The target was a bacterial HTH LysR-type domain-containing protein.

Target sequence: MEFRQLGYFVAVAEERHFGRAARRLYVTGPSLSQQIQALERDLHVTLFERSPRSVVLTPAGEVLLQHAHVLLARAERARDEVRSVGPL

Starting nanobody, numbered sequentially along the chain: QVQLQESGGGLVQAGGSLRLSCAASGSISSLYFMGWYRQAPGKLRELVAAIFRSGKPIYADSVKGRFTISRDNAKNTVYLQMNSLKAEDTAVYYCNAMNLSGPGVKFYWGQGTQVTVSS

Predicted starting complex, target first:
Amino acid sequence: MEFRQLGYFVAVAEERHFGRAARRLYVTGPSLSQQIQALERDLHVTLFERSPRSVVLTPAGEVLLQHAHVLLARAERARDEVRSVGPL
Amino acid sequence: QVQLQESGGGLVQAGGSLRLSCAASGSISSLYFMGWYRQAPGKLRELVAAIFRSGKPIYADSVKGRFTISRDNAKNTVYLQMNSLKAEDTAVYYCNAMNLSGPGVKFYWGQGTQVTVSS
């Protein structure tokens, strides 16, 4: 499980549409879908239920969304702390 | 750039209620989440609640049924209604927002507002 995959997961969850999420992330729709499928295989769960008109979170997807939000916030904080040390 | 302005914290007796507000300004069209984290002394910052632009909420298990998050998209403001407050809810509450537009993920944080629940 990679931070990039978590960011992609959050984007799809918010947009409820793979194409719109892909545009916001500057990736192709197929590439985004493949990364979500890779994440689902890694976790051994389905994260989204797709229908012709909707993309919604599964119960596992709801759990991951809470964790993804926290993990991404912590990664950003860590980056900021490292950068505040300065080049010396 | 996004600025977050929190209000509504204070001292309240156990069983009481408070409503927190957070107004967002700046480059807000790119925000996906707004929400609340809290940090008690000696503890890690933890998620309380967050809300999508669509209005879909998520909650930590510890606050389900007692706290309600809502969003006024016209005012770019998120609210946290906190009912049935307990001593363990005492913390600094931070508003946050998340941007996923462009090449990365960026979180924005308010300065925090103290909530103190007395027994």
């Amino acid at each position: 499980m990679e931070f990039r995959q978590l960011g992609y997961f959050v984007a799809v969850a918010e947009e409820r549409h793979f194409g719109r999420a892909a545009r916001r992330l500057y990736v192709t729709g197929p590439s985004l879908s493949q990364q979500i499928q890779a994440l689902e295989r890694d976790l051994h769960v389905t994260l989204f239920e797709r229908s012709p008109r909707s993309v919604v979170l599964t119960p596992a997807g709801e759990v991951l969304l809470q964790h993804a939000h926290v993990l991404l916030a912590r990664a950003e904080r860590a980056r900021d702390e490292v950068r505040s040390v300065g080049p010396l | 750039q996004v600025q977050l302005q929190e209000s509504g914290g204070g001292l309240v007796q156990a069983g009481g209620s408070l409503r927190l507000s957070c107004a967002a300004s700046g480059s807000i069209s790119s925000l996906y989440f707004m929400g609340w984290y809290r940090q008690a002394p000696g503890k890690l910052r933890e998620l309380v609640a967050a809300i999508f632009r669509s209005g879909k909420p998520i909650y930590a298990d510890s606050v389900k049924g007692r706290f309600t998050i809502s969003r006024d998209n016209a005012k770019n403001t998120v609210y946290l209604q906190m009912n049935s407050l307990k001593a363990e809810d005492t913390a600094v509450y931070y508003c946050n927002a998340m941007n996923l537009s462009g090449p990365g993920v960026k979180f924005y944080w308010g300065q925090g507002t103290q909530v103190t629940v007395s027994s």

All structures and binding effects described here were computed, and none was measured.

## Mutant 1: F52K

F52K, in CDR2, was predicted to weaken binding relative to the starting nanobody, which served as the first reference. The phenylalanine had rested against target A13, E14 and L65, whereas the mutant could not be placed reliably. Despite the acidic E14 nearby, a charged lysine probably suited this partly nonpolar patch poorly.

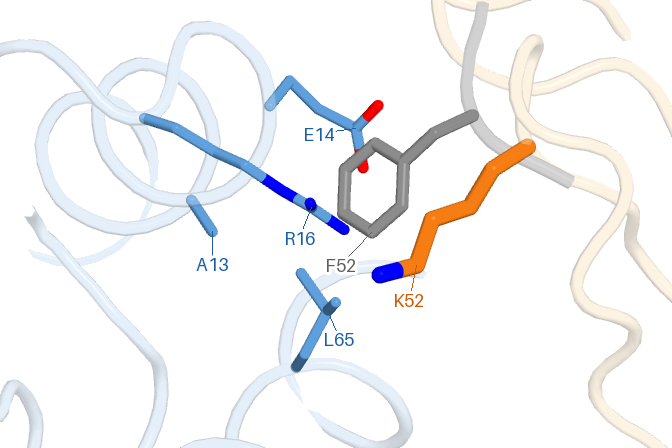
F52K beside target A13, E14, R16 and L65, with the old side chain gray, the new one orange and target residues blue. Only one of the repeated predictions is pictured each time, with dashes for its possible hydrogen bonds; only those that persist from model to model count as bonds in the text.

## Mutant 2: S54P

Predicted affinity decreased with S54P. This CDR2 serine had only grazed target E14 and R16, and the proline mutant's binding mode was uncertain. Proline restricts the backbone and lacks an amide hydrogen, either of which may have disturbed the loop.

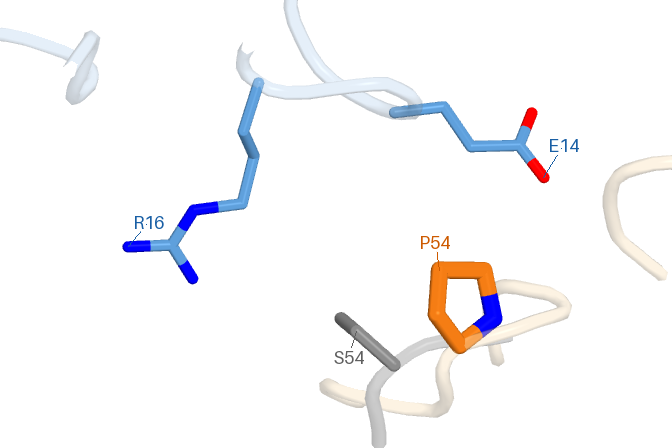
S54P with target E14 and R16.

## Mutant 3: P103A

The CDR3 substitution P103A was predicted to be tolerated, without benefit, and was not kept. Neither residue touched the target consistently. Elsewhere, binder A50, S54 and K56 gained contacts while F33 and M98 lost some, with no apparent net effect.

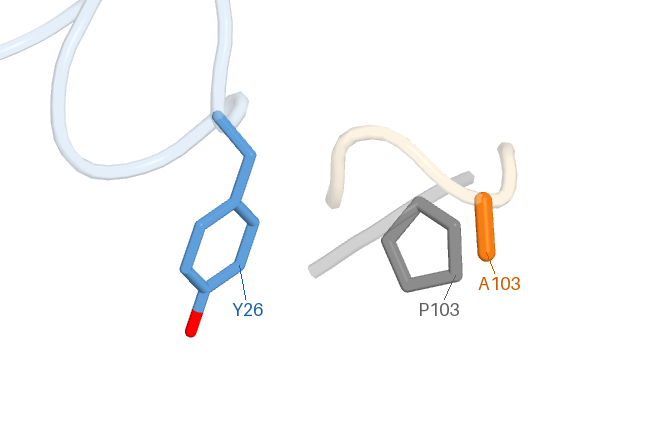
P103A near target Y26.

## Mutant 4: M98Y

M98Y was expected to hurt binding. The CDR3 methionine had lain against target V10, and no trustworthy arrangement emerged with tyrosine. A rigid, bulky ring may not have fitted where a flexible chain did.

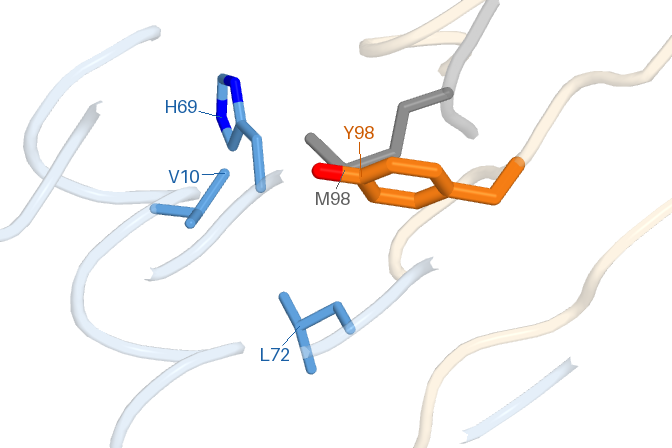
M98Y among target V10, H69 and L72.

## Mutant 5: M98Q

Glutamine at the same position, M98Q, also decreased predicted affinity and left the complex poorly defined. It is close to methionine in size, so bulk could not account for both results. The site beside target V10 seemed to prefer a side chain that was both flexible and nonpolar.

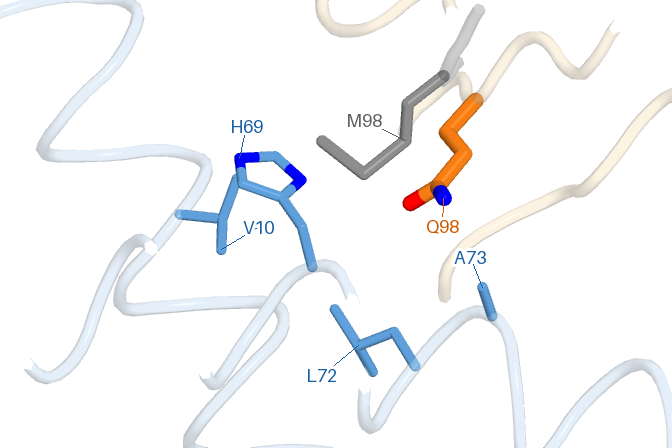
M98Q among target V10, H69, L72 and A73.

## Mutant 6: G102Q

G102Q left predicted affinity essentially unchanged, and the reference stayed. The CDR3 glycine had formed a backbone-to-backbone hydrogen bond with target R24. Glutamine instead leaned on target L25 and hydrogen-bonded to its backbone. Binder Y32 meanwhile lost target E15, and binder M98 lost target V10, so gains and losses may have cancelled.

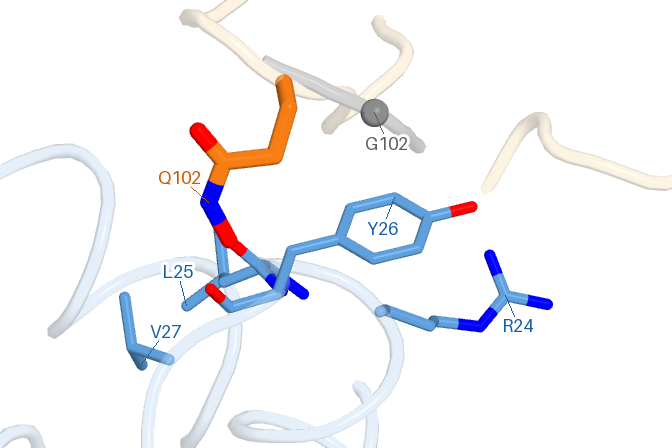
G102Q beside target R24, L25, Y26 and V27.

## Mutant 7: S30W

In CDR1, S30W was predicted to be neutral and was not carried forward. Serine had scarcely reached target R24, while tryptophan settled against it. Aromatic rings often pair well with arginine, but this added contact brought no evident benefit.

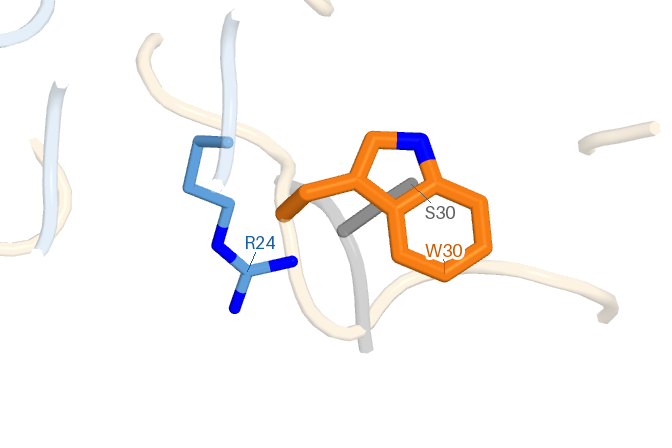
S30W next to target R24.

## Mutant 8: V105W

V105W was predicted to strengthen binding and became the reference. The CDR3 valine had touched only target L72. Tryptophan kept that contact, extended to target F3 and hydrogen-bonded to the L72 backbone. A large nonpolar ring with its own hydrogen-bond donor apparently suited this helical surface, outweighing contacts lost by binder Y32, R53 and M98.

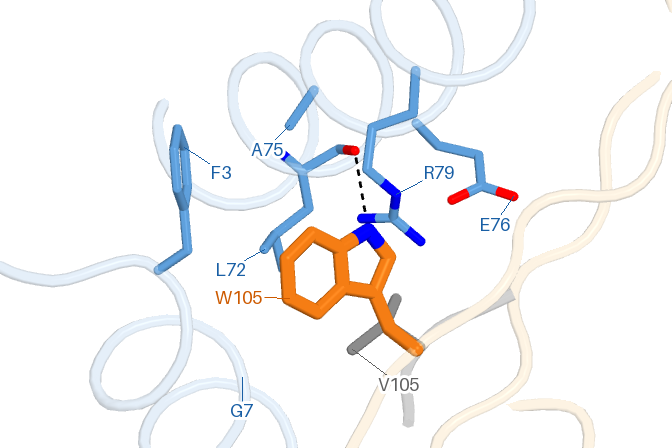
V105W with target F3, G7, L72, A75, E76 and R79.

## Mutant 9: I58E

Predicted affinity fell sharply with I58E. The CDR2 isoleucine had covered target L65, Q66 and H69, and the mutant had no dependable binding mode. Glutamate probably sacrificed that hydrophobic contact while bringing a negative charge near target E62.

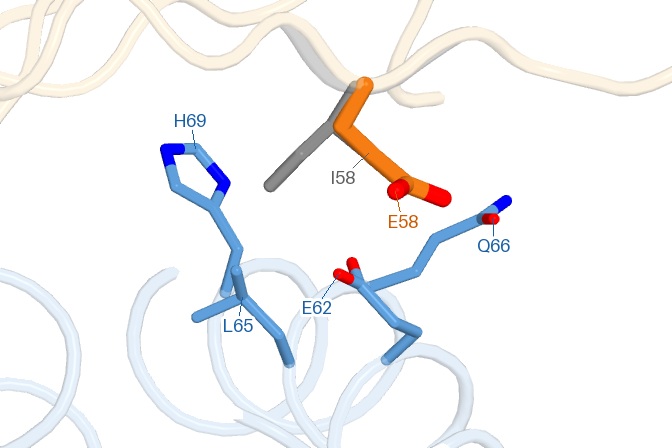
I58E laid onto the reference's pose, with target E62, L65, Q66 and H69.

## Mutant 10: L100G

L100G was predicted to be severely damaging. The CDR3 leucine had nestled against target G7, V10 and A11, and with glycine the nanobody's placement became uncertain. These small helix residues leave room for an incoming side chain, so removing it likely opened a gap and may also have loosened the loop.

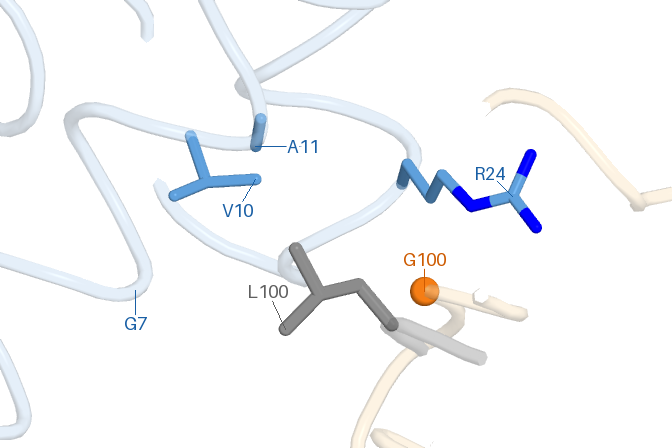
L100G facing target G7, V10, A11 and R24.

## Mutant 11: F52L

F52L was predicted to strengthen binding greatly, and the mutant, which retained W105, became the reference. Leucine kept phenylalanine's contacts with target A13 and E14 but not L65. The backbones of binder R53 and S54, and the S54 side chain, gained hydrogen bonds to target E14, while binder G102 lost its bond to target R24. A smaller residue that stayed nonpolar, unlike the earlier lysine, may have let CDR2 sit closer to the target.

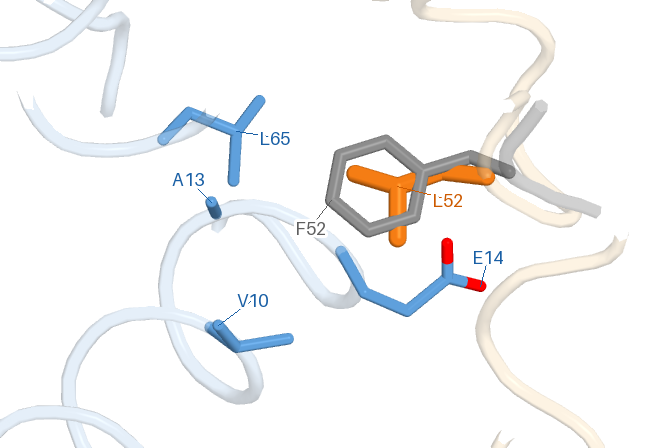
F52L with target V10, A13, E14 and L65.

## Mutant 12: S54T

S54T was expected to hurt binding. Serine's backbone and side-chain hydrogen bonds to target E14 both disappeared, and threonine lay against target R16 instead. Contacts gained by binder K56, M98 and G102 did not make up the difference. Branching close to the backbone may have kept the loop from its preferred shape, as proline may have done earlier.

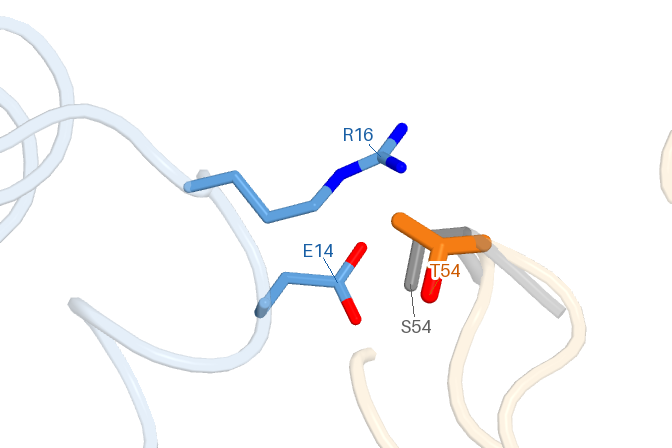
S54T with target E14 and R16.

## Mutant 13: Y59I

Y59I made little difference to predicted affinity and was set aside. The CDR2 tyrosine had hydrogen-bonded to target Q66 through its backbone. Isoleucine only brushed Q66, which binder framework residue L47 now contacted. The aromatic ring thus appeared dispensable.

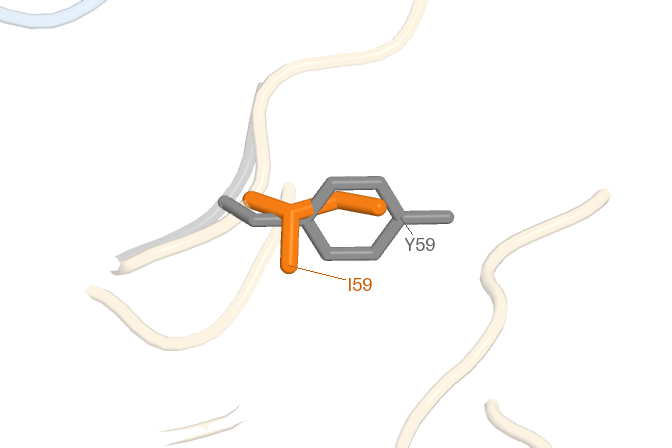
Y59I, with no target residue near enough to be drawn.

## Mutant 14: L100I

L100I was predicted to be tolerated, with no gain, so leucine stayed. Isoleucine retained target G7 and V10, gave up A11 and made a backbone hydrogen bond to target R24. Binder G102 also bonded to R24 again, while binder S54 lost its side-chain bond to target E14. Taken with the glycine result, this suggested that nonpolar bulk mattered more here than exact shape.

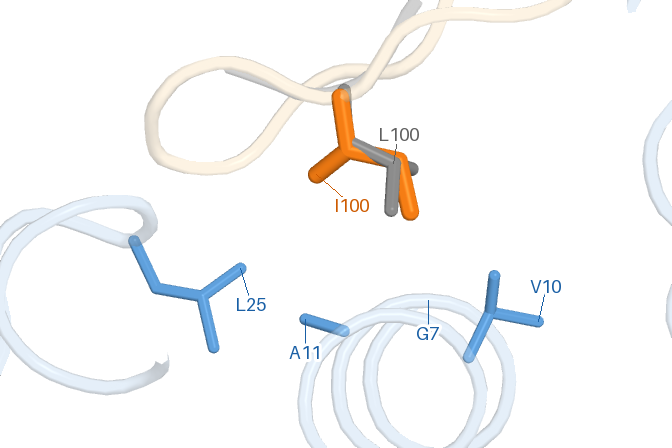
L100I facing target G7, V10, A11 and L25.

## Mutant 15: S54N

Predicted affinity increased with S54N, which joined L52 and W105 in the reference. Where serine had hydrogen-bonded to target E14, asparagine lay against E14 and bonded to the backbone of both target A13 and E14. Its amide probably reached carbonyls exposed at the end of that helix, without the backbone restrictions of proline or threonine.

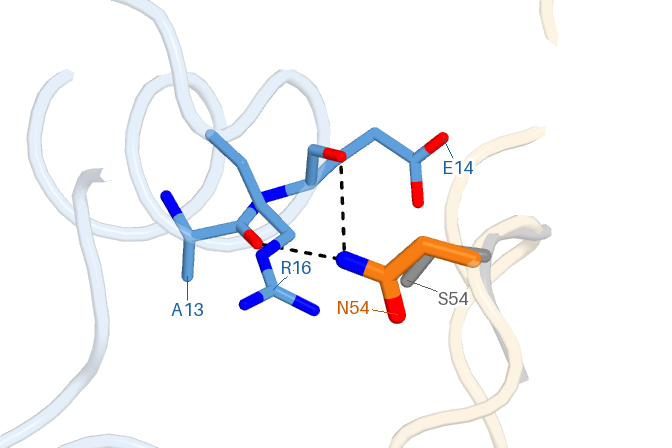
S54N with target A13, E14 and R16.

## Mutant 16: R53Y

R53Y was predicted to weaken binding substantially and was dropped. This CDR2 position kept its backbone hydrogen bond to target E14, but tyrosine did not rest against E14 as arginine had. Losing a positive charge beside the glutamate may have contributed, although no salt bridge had been modelled. The contacts alone did not explain so large an effect.

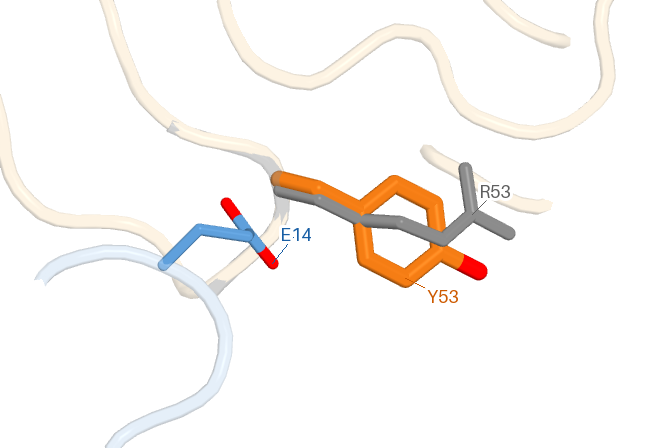
R53Y next to target E14.

## Final design and target preferences

The best design was mutant 15, carrying F52L, S54N and V105W. Its predicted binding was far stronger than that of the starting nanobody, and its interface was modelled with confidence.

Final sequence: QVQLQESGGGLVQAGGSLRLSCAASGSISSLYFMGWYRQAPGKLRELVAAILRNGKPIYADSVKGRFTISRDNAKNTVYLQMNSLKAEDTAVYYCNAMNLSGPGWKFYWGQGTQVTVSS

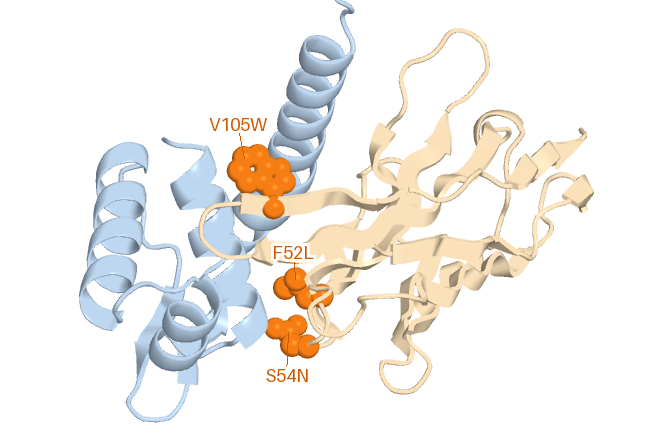
The final complex, with the target pale blue, the binder pale orange and the side chains that differ from the start as orange spheres.

The predictions favored nonpolar side chains against the target's helices. Binder position 100 needed leucine or isoleucine over target G7 and V10, and position 58 did far better with isoleucine than glutamate against target L65, Q66 and H69. Position 105 benefited from tryptophan, which spanned target F3, L72 and R79 in the final model. Methionine was preferred at 98, although its contact had shifted to target L72. Binder Y32, F33, Y37 and F107, and the salt bridge from binder K56 to target E62, also contributed contacts but were never varied.

Around target A13 and E14, the predictions favored a compact nonpolar leucine at binder position 52, arginine at 53 and an asparagine at 54 that could bond to the target's backbone. The substitutions tried at 30, 59, 102 and 103 made little difference. The choices to avoid were lysine at 52, tyrosine at 53, proline or threonine at 54, glutamate at 58, tyrosine or glutamine at 98, and glycine at 100.